# Substitutions in an antibody Fv against a Hippea FeoA protein

The target was a FeoA family protein from Hippea, a family associated with bacterial ferrous iron uptake. Its site comprised short strands, adjoining loops and the C-terminal tail.

Target sequence: MKLTNGEVGKSYIVASIDGGCIAKDRILKLGIIPGSTITIKRKAPLRGPFMVEVNGSDVVLGRGIASKIAIVEIK

Starting Fv: VH: QVQLVQSGSEVKKPGASVKVSCKASGYTFTSHALSWVRQAPGQGLEWMGWIIVEYGVTKYGNNLQGRVTVTTDTSTATAYMEVRSLTSDDTAVYYCARLRTYGSTDYSAVWGQGTLVTVSS VL: DVVMTQSPLSLPVTLGQPASISCRSSQSLLDSDGNSYLNWFQQRPGQSPRRLIYKASNRDSGVPDRFSGSGSGTTFTLKISRVEAEDVGIYYCMQNLSTRDTFGQGTKVEIK

The two are predicted to dock like this:
Amino acid sequence: MKLTNGEVGKSYIVASIDGGCIAKDRILKLGIIPGSTITIKRKAPLRGPFMVEVNGSDVVLGRGIASKIAIVEIK
Amino acid sequence: QVQLVQSGSEVKKPGASVKVSCKASGYTFTSHALSWVRQAPGQGLEWMGWIIVEYGVTKYGNNLQGRVTVTTDTSTATAYMEVRSLTSDDTAVYYCARLRTYGSTDYSAVWGQGTLVTVSS
Amino acid sequence: DVVMTQSPLSLPVTLGQPASISCRSSQSLLDSDGNSYLNWFQQRPGQSPRRLIYKASNRDSGVPDRFSGSGSGTTFTLKISRVEAEDVGIYYCMQNLSTRDTFGQGTKVEIK
Repeated sequence: MKLTNGEVGKSYIVASIDGGCIAKDRILKLGIIPGSTITIKRKAPLRGPFMVEVNGSDVVLGRGIASKIAIVEIK
Repeated sequence: QVQLVQSGSEVKKPGASVKVSCKASGYTFTSHALSWVRQAPGQGLEWMGWIIVEYGVTKYGNNLQGRVTVTTDTSTATAYMEVRSLTSDDTAVYYCARLRTYGSTDYSAVWGQGTLVTVSS
Repeated sequence: DVVMTQSPLSLPVTLGQPASISCRSSQSLLDSDGNSYLNWFQQRPGQSPRRLIYKASNRDSGVPDRFSGSGSGTTFTLKISRVEAEDVGIYYCMQNLSTRDTFGQGTKVEIK
């Protein structure tokens, strides 16, 4: 499932990162790699950006970038 | 029946590495995560890490990161756990366990029989 | 990491009497799905651990109904309604809300 389909307040594991070199480089520079724990803090209304927590820091992601991040919920 | 069968006991010298195997049967190996837990003599359980088998994605315990590597071979349904730079503090029984899922509704827990690793000079 | 604290660490019991073990987490284990992700394991002497309880109160398959779990958030209890000789061993709580699992120290249950 994609990060865009995640629930606010839940934590996920990044399974893979899709997209081209530019998108992957942007995602990497935010500290997001396969195996990262990512927590969805907020989804802005009207299809706005996502606020997530990664490595103890809050990060704002546009919907386009968020749609390239595959996540799994490990229970 | 779901089973996790581990490799036999090992005796190692300080500074060496050990690699313990865990063969899974009775379920789809890629449908679950596989965890590693150790227990020093007379001590409690310590989580070492898990692997999401389908993606090869791992998470490790904070005190062990850098010395522990977990891998899988999906063609043989076998997981491996390696500890490098062994010290006597690594003497323990090492367990593999199926404790978490990410794509299956089967939430049952299964433990391997344990592998004693003794580190002595 | 989430710290799990068990009490007591040693629990001498009398056969046929109830027993109770507490577990406290340094952070809430309550998820947005309404479940608290707290497990109880039993380890009999010389054996691998066995899960008794998952999601705070759900008994695993094949676990006798004298075992029950309760609690939510940060405080949890495992109860044995009538202790039997086969219940001797060490009991661990473990949280799996975090992506890094953590265990309590263990509670050794033994017959007086």

All structures and binding effects here were computed, and none was measured experimentally. Numbering is sequential along each chain; H: and L: mark the heavy and light chains, and target residues have no prefix.

Initially, CDR-H2 covered a hydrophobic patch around I13, A15, V72 and I74, CDR-H3 held the tail at I74 and K75, CDR-L1 faced K10, and CDR-L3 met I13 and T37.

## H:V53P, L:Y37W and L:N96T

H:V53 in CDR-H2 and L:Y37 in CDR-L1 had no persistent contacts, while L:N96 in CDR-L3 grazed K75. The variant was predicted to bind more tightly than the starting design and became the running best.

L:W37 now lay against K75, plausibly because the larger indole could reach it; the other new residues stayed clear of the target. The K10 salt bridge passed from L:D31 to L:D33, L:D31 escaped the like charge of E73, and H:I52 left I13. No substitution could be credited alone.

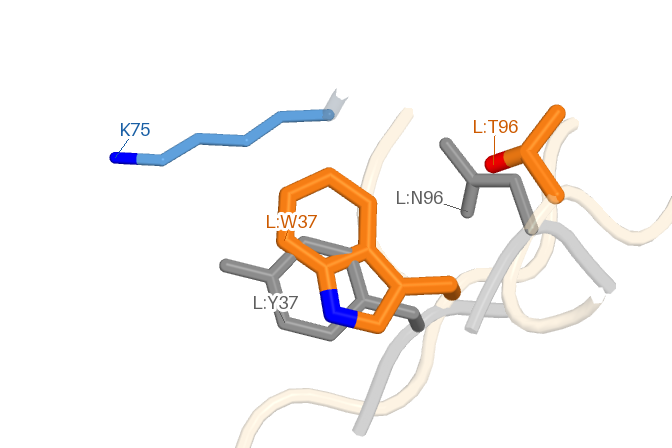
L:Y37W and L:N96T beside K75, with old side chains gray, new ones orange and target residues blue. Here and below, any dashes link polar atoms that lie close in one sampled model; the discussion ignores those that don't recur across predictions.

## H:T58Y, H:Y102H and L:S32T

H:T58 in CDR-H2 had no lasting contact, H:Y102 in CDR-H3 rested on V72, and L:S32 in CDR-L1 brushed G9 and K10. Swapped into the running best, these substitutions boosted predicted binding and were kept.

H:Y58 grazed G35, H:H102 retained V72, L:T32 settled against G9, and H:V57 gained I13. Snugger packing at several points may have added up.

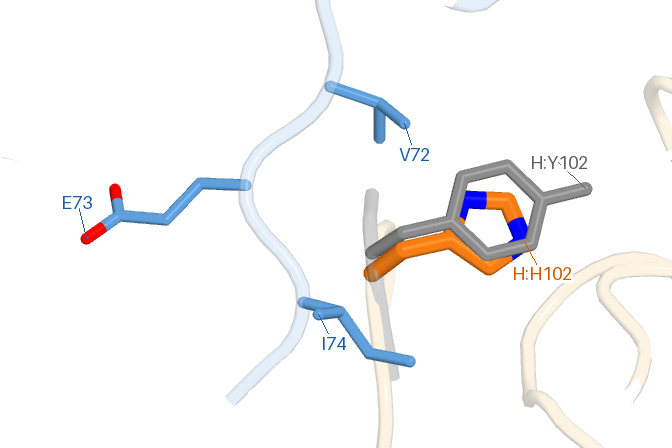
H:Y102H with V72, E73 and I74.

## H:Y55Q, H:Y107V and L:D33P

H:Y55 in CDR-H2 covered A15 and V72, H:Y107 in CDR-H3 leaned on K75, and L:D33 paired with K10 near E7. The substitutions appeared highly detrimental to modelled binding and were dropped.

No reliable pose emerged. Removing aromatic packing together with a salt bridge was presumably too costly.

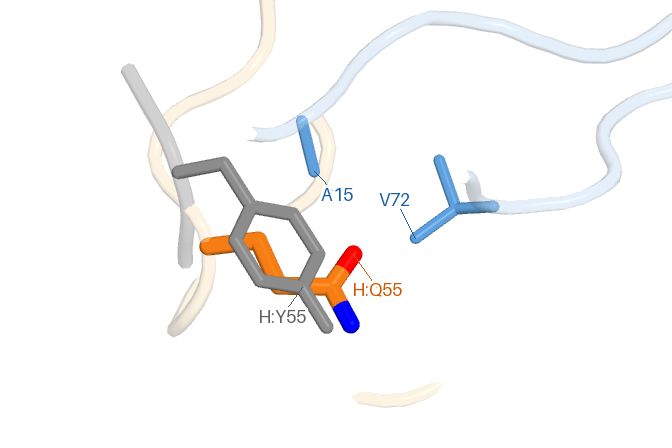
H:Y55Q with A15 and V72.

## H:Y55V, H:R100T and H:Y107W

The same tyrosines changed alongside H:R100 in CDR-H3, which lay along I74 and K75 and hydrogen-bonded to the I74 backbone. Predicted binding deteriorated sharply, and the running best stood.

The Fv could not be placed with confidence. Threonine was probably too short to replace arginine, though either tyrosine substitution could also have contributed.

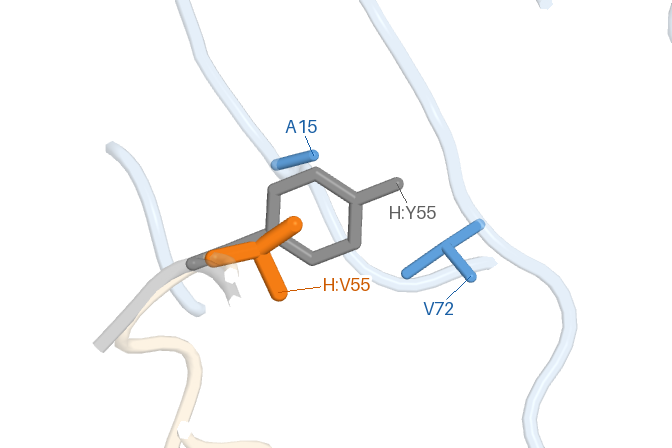
H:Y55V laid onto the earlier design's pose, with A15 and V72.

## H:Y107R and L:T32I

H:Y107 flanked K75, and L:T32 sat against G9. This pair greatly worsened computed binding and was discarded.

H:R107 still touched K75, L:I32 met K10, and H:V57 lost I13. Arginine beside lysine suggested charge repulsion, but its effect was not separated from that of the isoleucine.

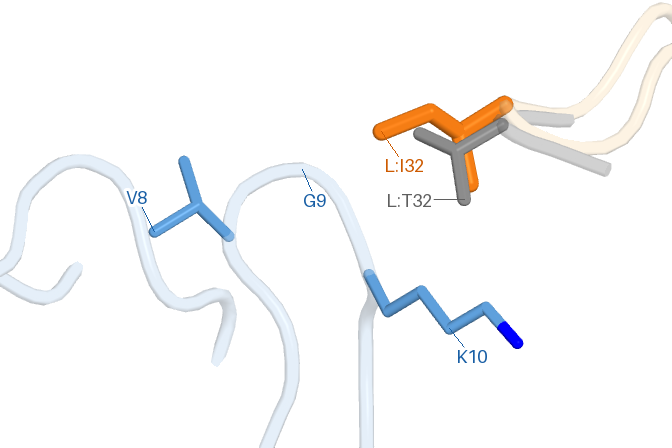
L:T32I with V8, G9 and K10.

## H:Y58R and H:K59R

In CDR-H2, H:Y58 skimmed G35, while H:K59 hydrogen-bonded to T37 and the G35 backbone. The modelled complex bound less tightly than the running best and was set aside.

H:R59 preserved the hydrogen bonds, but H:R58 made no stable contact, and H:V57 lost I13, P34 and G35. The cost probably lay in that neighbouring packing.

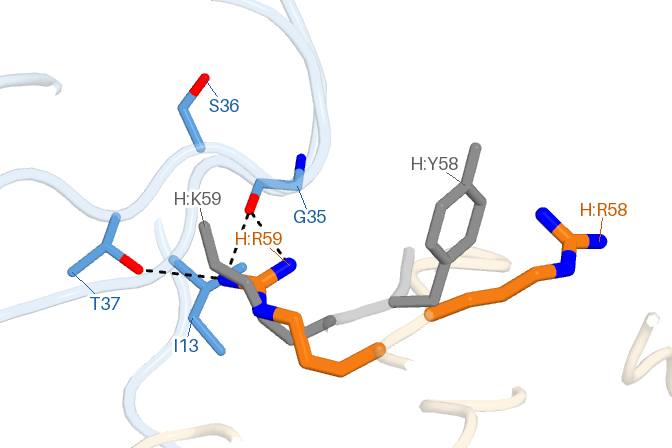
H:K59R and H:Y58R with I13, G35, S36 and T37.

## H:A33F, H:Y55F and L:T32R

H:A33 in CDR-H1 just reached I74, H:Y55 covered A15 and V72, and L:T32 met G9. Introduced into the running best, the substitutions severely impaired predicted binding and were not kept.

H:F55 retained the tyrosine's partners, and L:R32 contacted V8 and G9, hydrogen-bonding to the V8 backbone. H:F33 reached I13, but H:V57 lost it, and H:W50 and H:I52 lost I74. The added ring may have crowded an already filled patch.

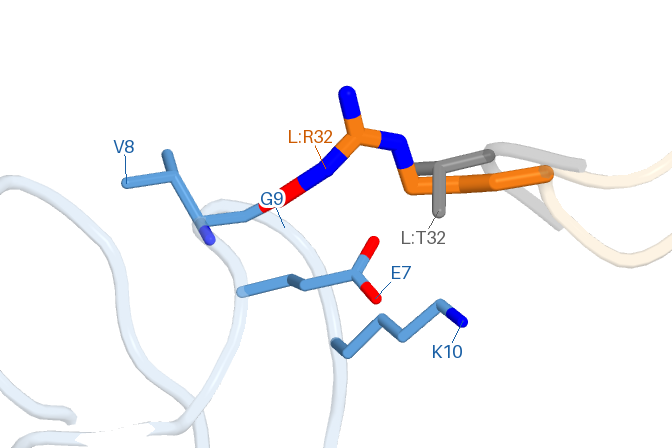
L:T32R with E7, V8, G9 and K10.

## L:T32G and L:W37Y

L:T32 rested on G9 and L:W37 on K75. Replacing them appeared detrimental to computed binding, so both stayed.

Neither new residue held the target. L:D33 left E7 and its K10 salt bridge, while L:D31 again approached E73, suggesting that the replaced side chains had helped position CDR-L1.

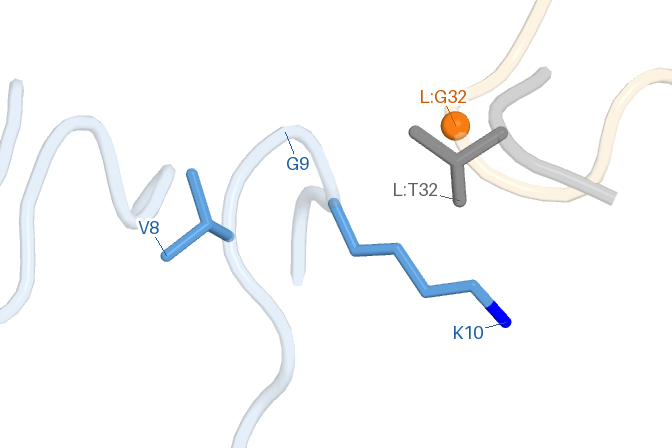
L:T32G with V8, G9 and K10.

## H:R100W and L:D33W

H:R100 gripped the tail at I74 and K75, and L:D33 paired with K10. For this variant, expected binding fell steeply, and it was rejected.

Its pose was too uncertain to interpret. Tryptophan offers neither arginine's flexible reach nor aspartate's charge, which may explain the loss.

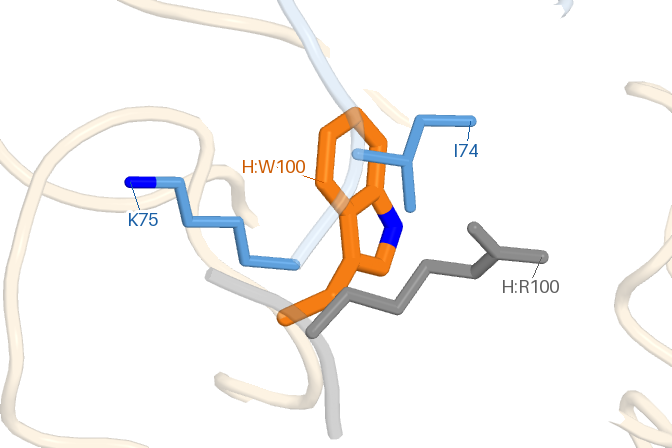
H:R100W with I74 and K75.

## H:G103K and L:L97Q

Neither H:G103 in CDR-H3 nor L:L97 in CDR-L3 consistently touched the target. The pair improved predicted binding and entered the running best.

The new residues made no lasting contacts either, so the contacts did not explain the gain. An indirect effect on loop shape was possible.

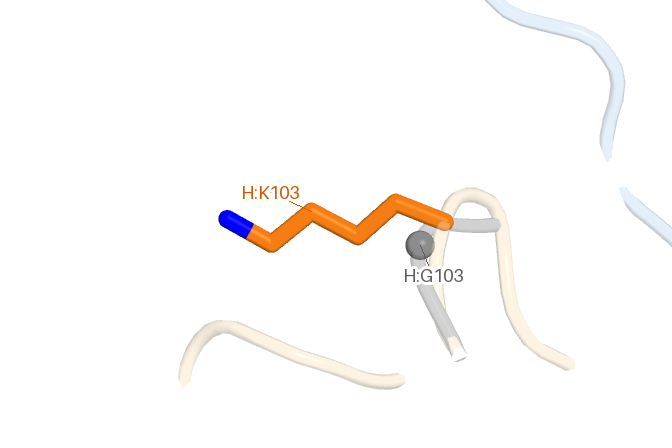
H:G103K, with no target residue near enough to draw.

## H:K59I, L:D33S and L:T99G

H:K59 bonded to G35 and T37, L:D33 paired with K10, and L:T99 in CDR-L3 nestled against I13 and T37, hydrogen-bonding to the latter. The variant was predicted to bind far less tightly than the running best and was dropped.

H:I59 only brushed G35, L:G99 scarcely reached I13, L:S33 disengaged, and H:V57 lost I13 and G35. Stripping polar anchors from the patch's rim was the likely cause.

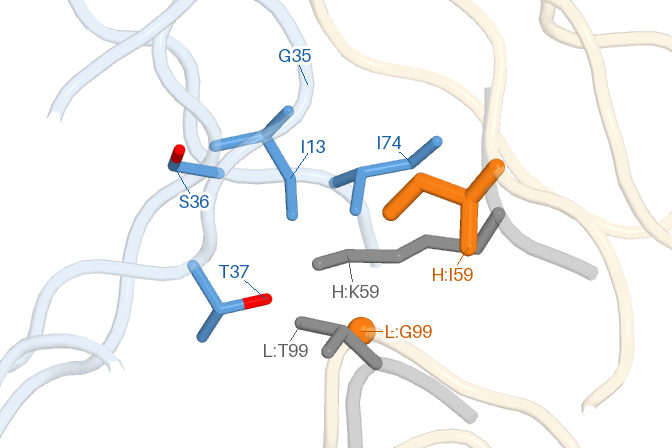
H:K59I and L:T99G with I13, G35, S36, T37 and I74.

## H:Y55R, H:R100L and L:T99L

H:Y55 covered A15 and V72, H:R100 held the tail, and L:T99 engaged I13 and T37. Swapped in together, the substitutions badly impaired modelled binding, leaving the running best unchanged.

There was no dependable pose. Leucine side chains cannot hydrogen-bond, and arginine probably suited the nonpolar A15 and V72 poorly.

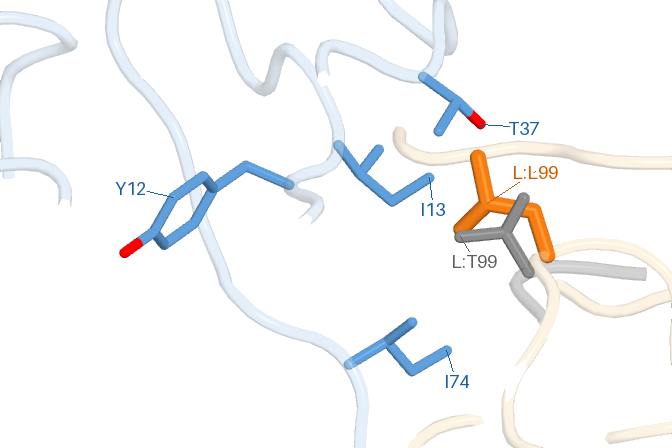
L:T99L laid onto the earlier design's pose, with Y12, I13, T37 and I74.

## H:Y58M, H:T101D and L:D33I

H:Y58 grazed G35, H:T101 in CDR-H3 shared a backbone hydrogen bond with K75, and L:D33 bridged to K10. The combination appeared strongly detrimental to predicted binding and was discarded.

H:D101 kept the backbone bond, but H:M58 and L:I33 lacked stable contacts, and H:V57 lost I13. The missing salt bridge was a plausible contributor, as was an acid near the target's terminal carboxylate.

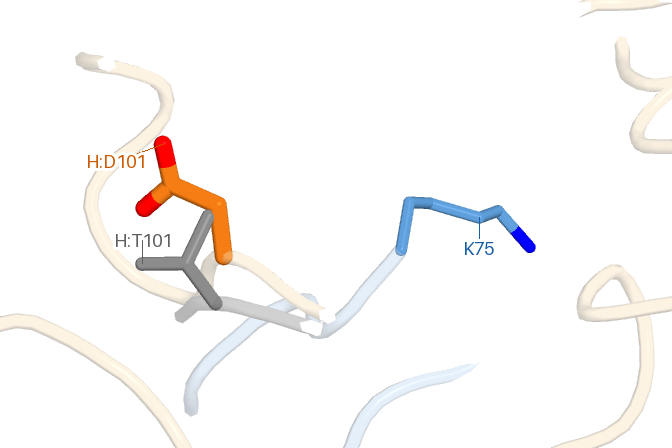
H:T101D with K75.

## H:L99F, H:T101P and L:T99E

H:L99 in CDR-H3 skimmed K75, H:T101 bonded to its backbone, and L:T99 engaged I13 and T37. Computed binding deteriorated greatly, and the variant was not retained.

H:F99 lost contact, though H:P101 still held K75. L:E99 kept T37 but not I13, while the hydrogen bonds from H:K59 to T37 and H:R100 to I74 disappeared. The substitutions seemed to have disturbed their neighbours' anchoring.

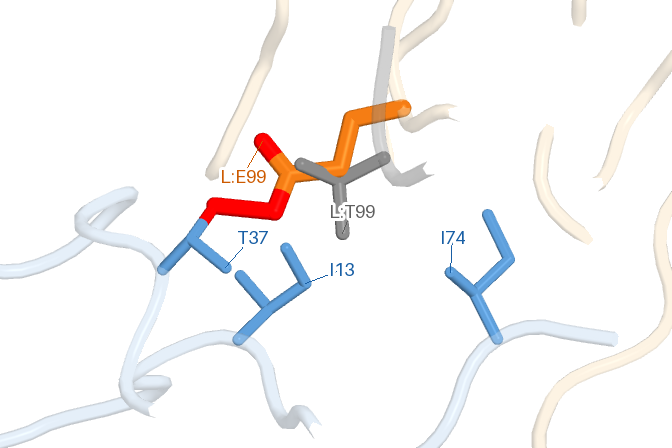
L:T99E with I13, T37 and I74.

## H:W50S and H:K59S

H:W50 in CDR-H2 spanned I13 and I74, and H:K59 bonded to G35 and T37. Shortening both made predicted binding much worse, so the running best stood.

H:S50 lost contact, and H:S59 merely grazed G35. H:I52 picked up I13 as H:V57 lost it. Serine was probably too small to cover the patch or reach the hydrogen-bond partners.

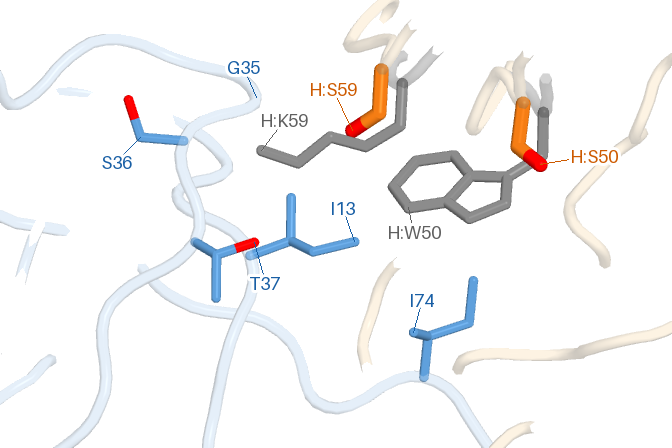
H:K59S and H:W50S with I13, G35, S36, T37 and I74.

## H:H102W, L:T32S and L:W37Y

H:H102 rested on V72, L:T32 by now on G9 and K10, and L:W37 on K75. The modelled complex bound less tightly than the running best and was set aside.

H:W102 kept V72, and L:S32 hydrogen-bonded to E7 and K10, but L:Y37 hardly reached K75. The K10 salt bridge reverted to L:D31, again near E73. Each return to L:Y37 thus brought weaker K75 packing and this like-charge approach, although position L:32 changed each time too.

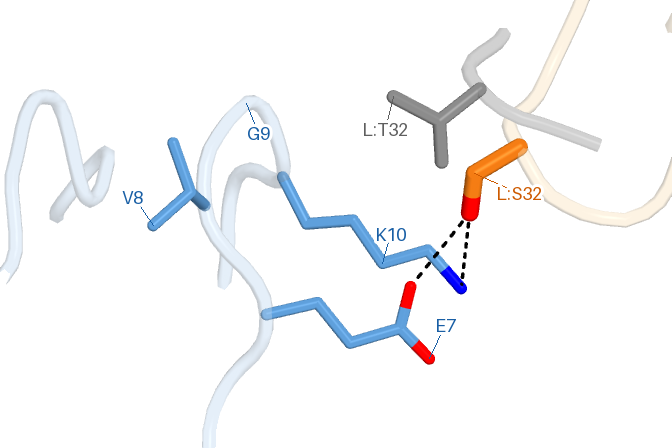
L:T32S with E7, V8, G9 and K10.

## H:V57A, H:Y58F and H:R100E

H:V57 in CDR-H2 sat among I13, A15, P34 and G35, H:Y58 brushed G35, and H:R100 held I74 and K75. Placed in the running best, the substitutions severely impaired predicted binding and were rejected.

No trustworthy pose resulted. Alanine probably underfilled the valine's space, and glutamate could not donate arginine's hydrogen bond.

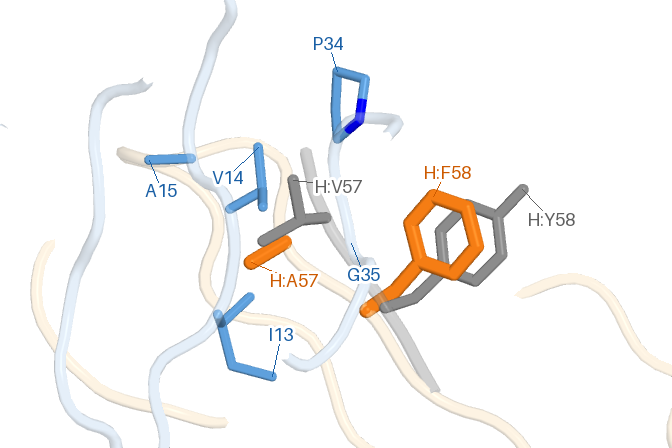
H:V57A and H:Y58F laid onto the earlier design's pose, with I13, V14, A15, P34 and G35.

## The final design and what the target wants

The overall best carried H:V53P, H:T58Y, H:Y102H, H:G103K, L:S32T, L:Y37W, L:N96T and L:L97Q. It was predicted to bind far better than the starting Fv, with a confidently modelled interface.

Final Fv: VH: QVQLVQSGSEVKKPGASVKVSCKASGYTFTSHALSWVRQAPGQGLEWMGWIIPEYGVYKYGNNLQGRVTVTTDTSTATAYMEVRSLTSDDTAVYYCARLRTHKSTDYSAVWGQGTLVTVSS VL: DVVMTQSPLSLPVTLGQPASISCRSSQSLLDTDGNSWLNWFQQRPGQSPRRLIYKASNRDSGVPDRFSGSGSGTTFTLKISRVEAEDVGIYYCMQTQSTRDTFGQGTKVEIK

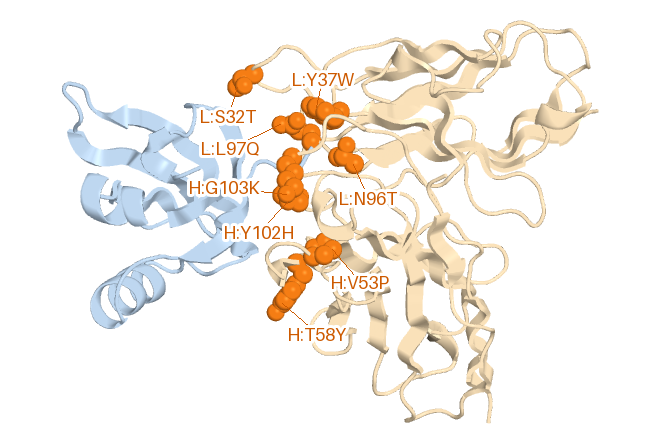
The final complex, with the target pale blue, the binder pale orange and side chains differing from the start as orange spheres.

The predictions favored hydrophobic cover over I13, A15, V72 and I74, supplied by aromatic H:W50 and H:Y55 and branched H:I52 and H:V57. At the rim, they favored a long hydrogen-bond donor at H:59 for G35 and T37, and a small hydroxyl side chain at L:99 for T37. The tail was best held by H:R100 and the H:101 backbone, with the rings of H:Y107 and L:W37 against K75. Near G9 and K10, the preferred pairing was threonine at L:32 and an acid at L:33.

They disfavored variants that shortened these anchors, removed the L:33 charge, added bulk at H:33 or put a positive charge at H:107. Because substitutions always came in groups, these preferences remained inferences, but new contacts did not rescue variants that loosened the central hydrophobic packing.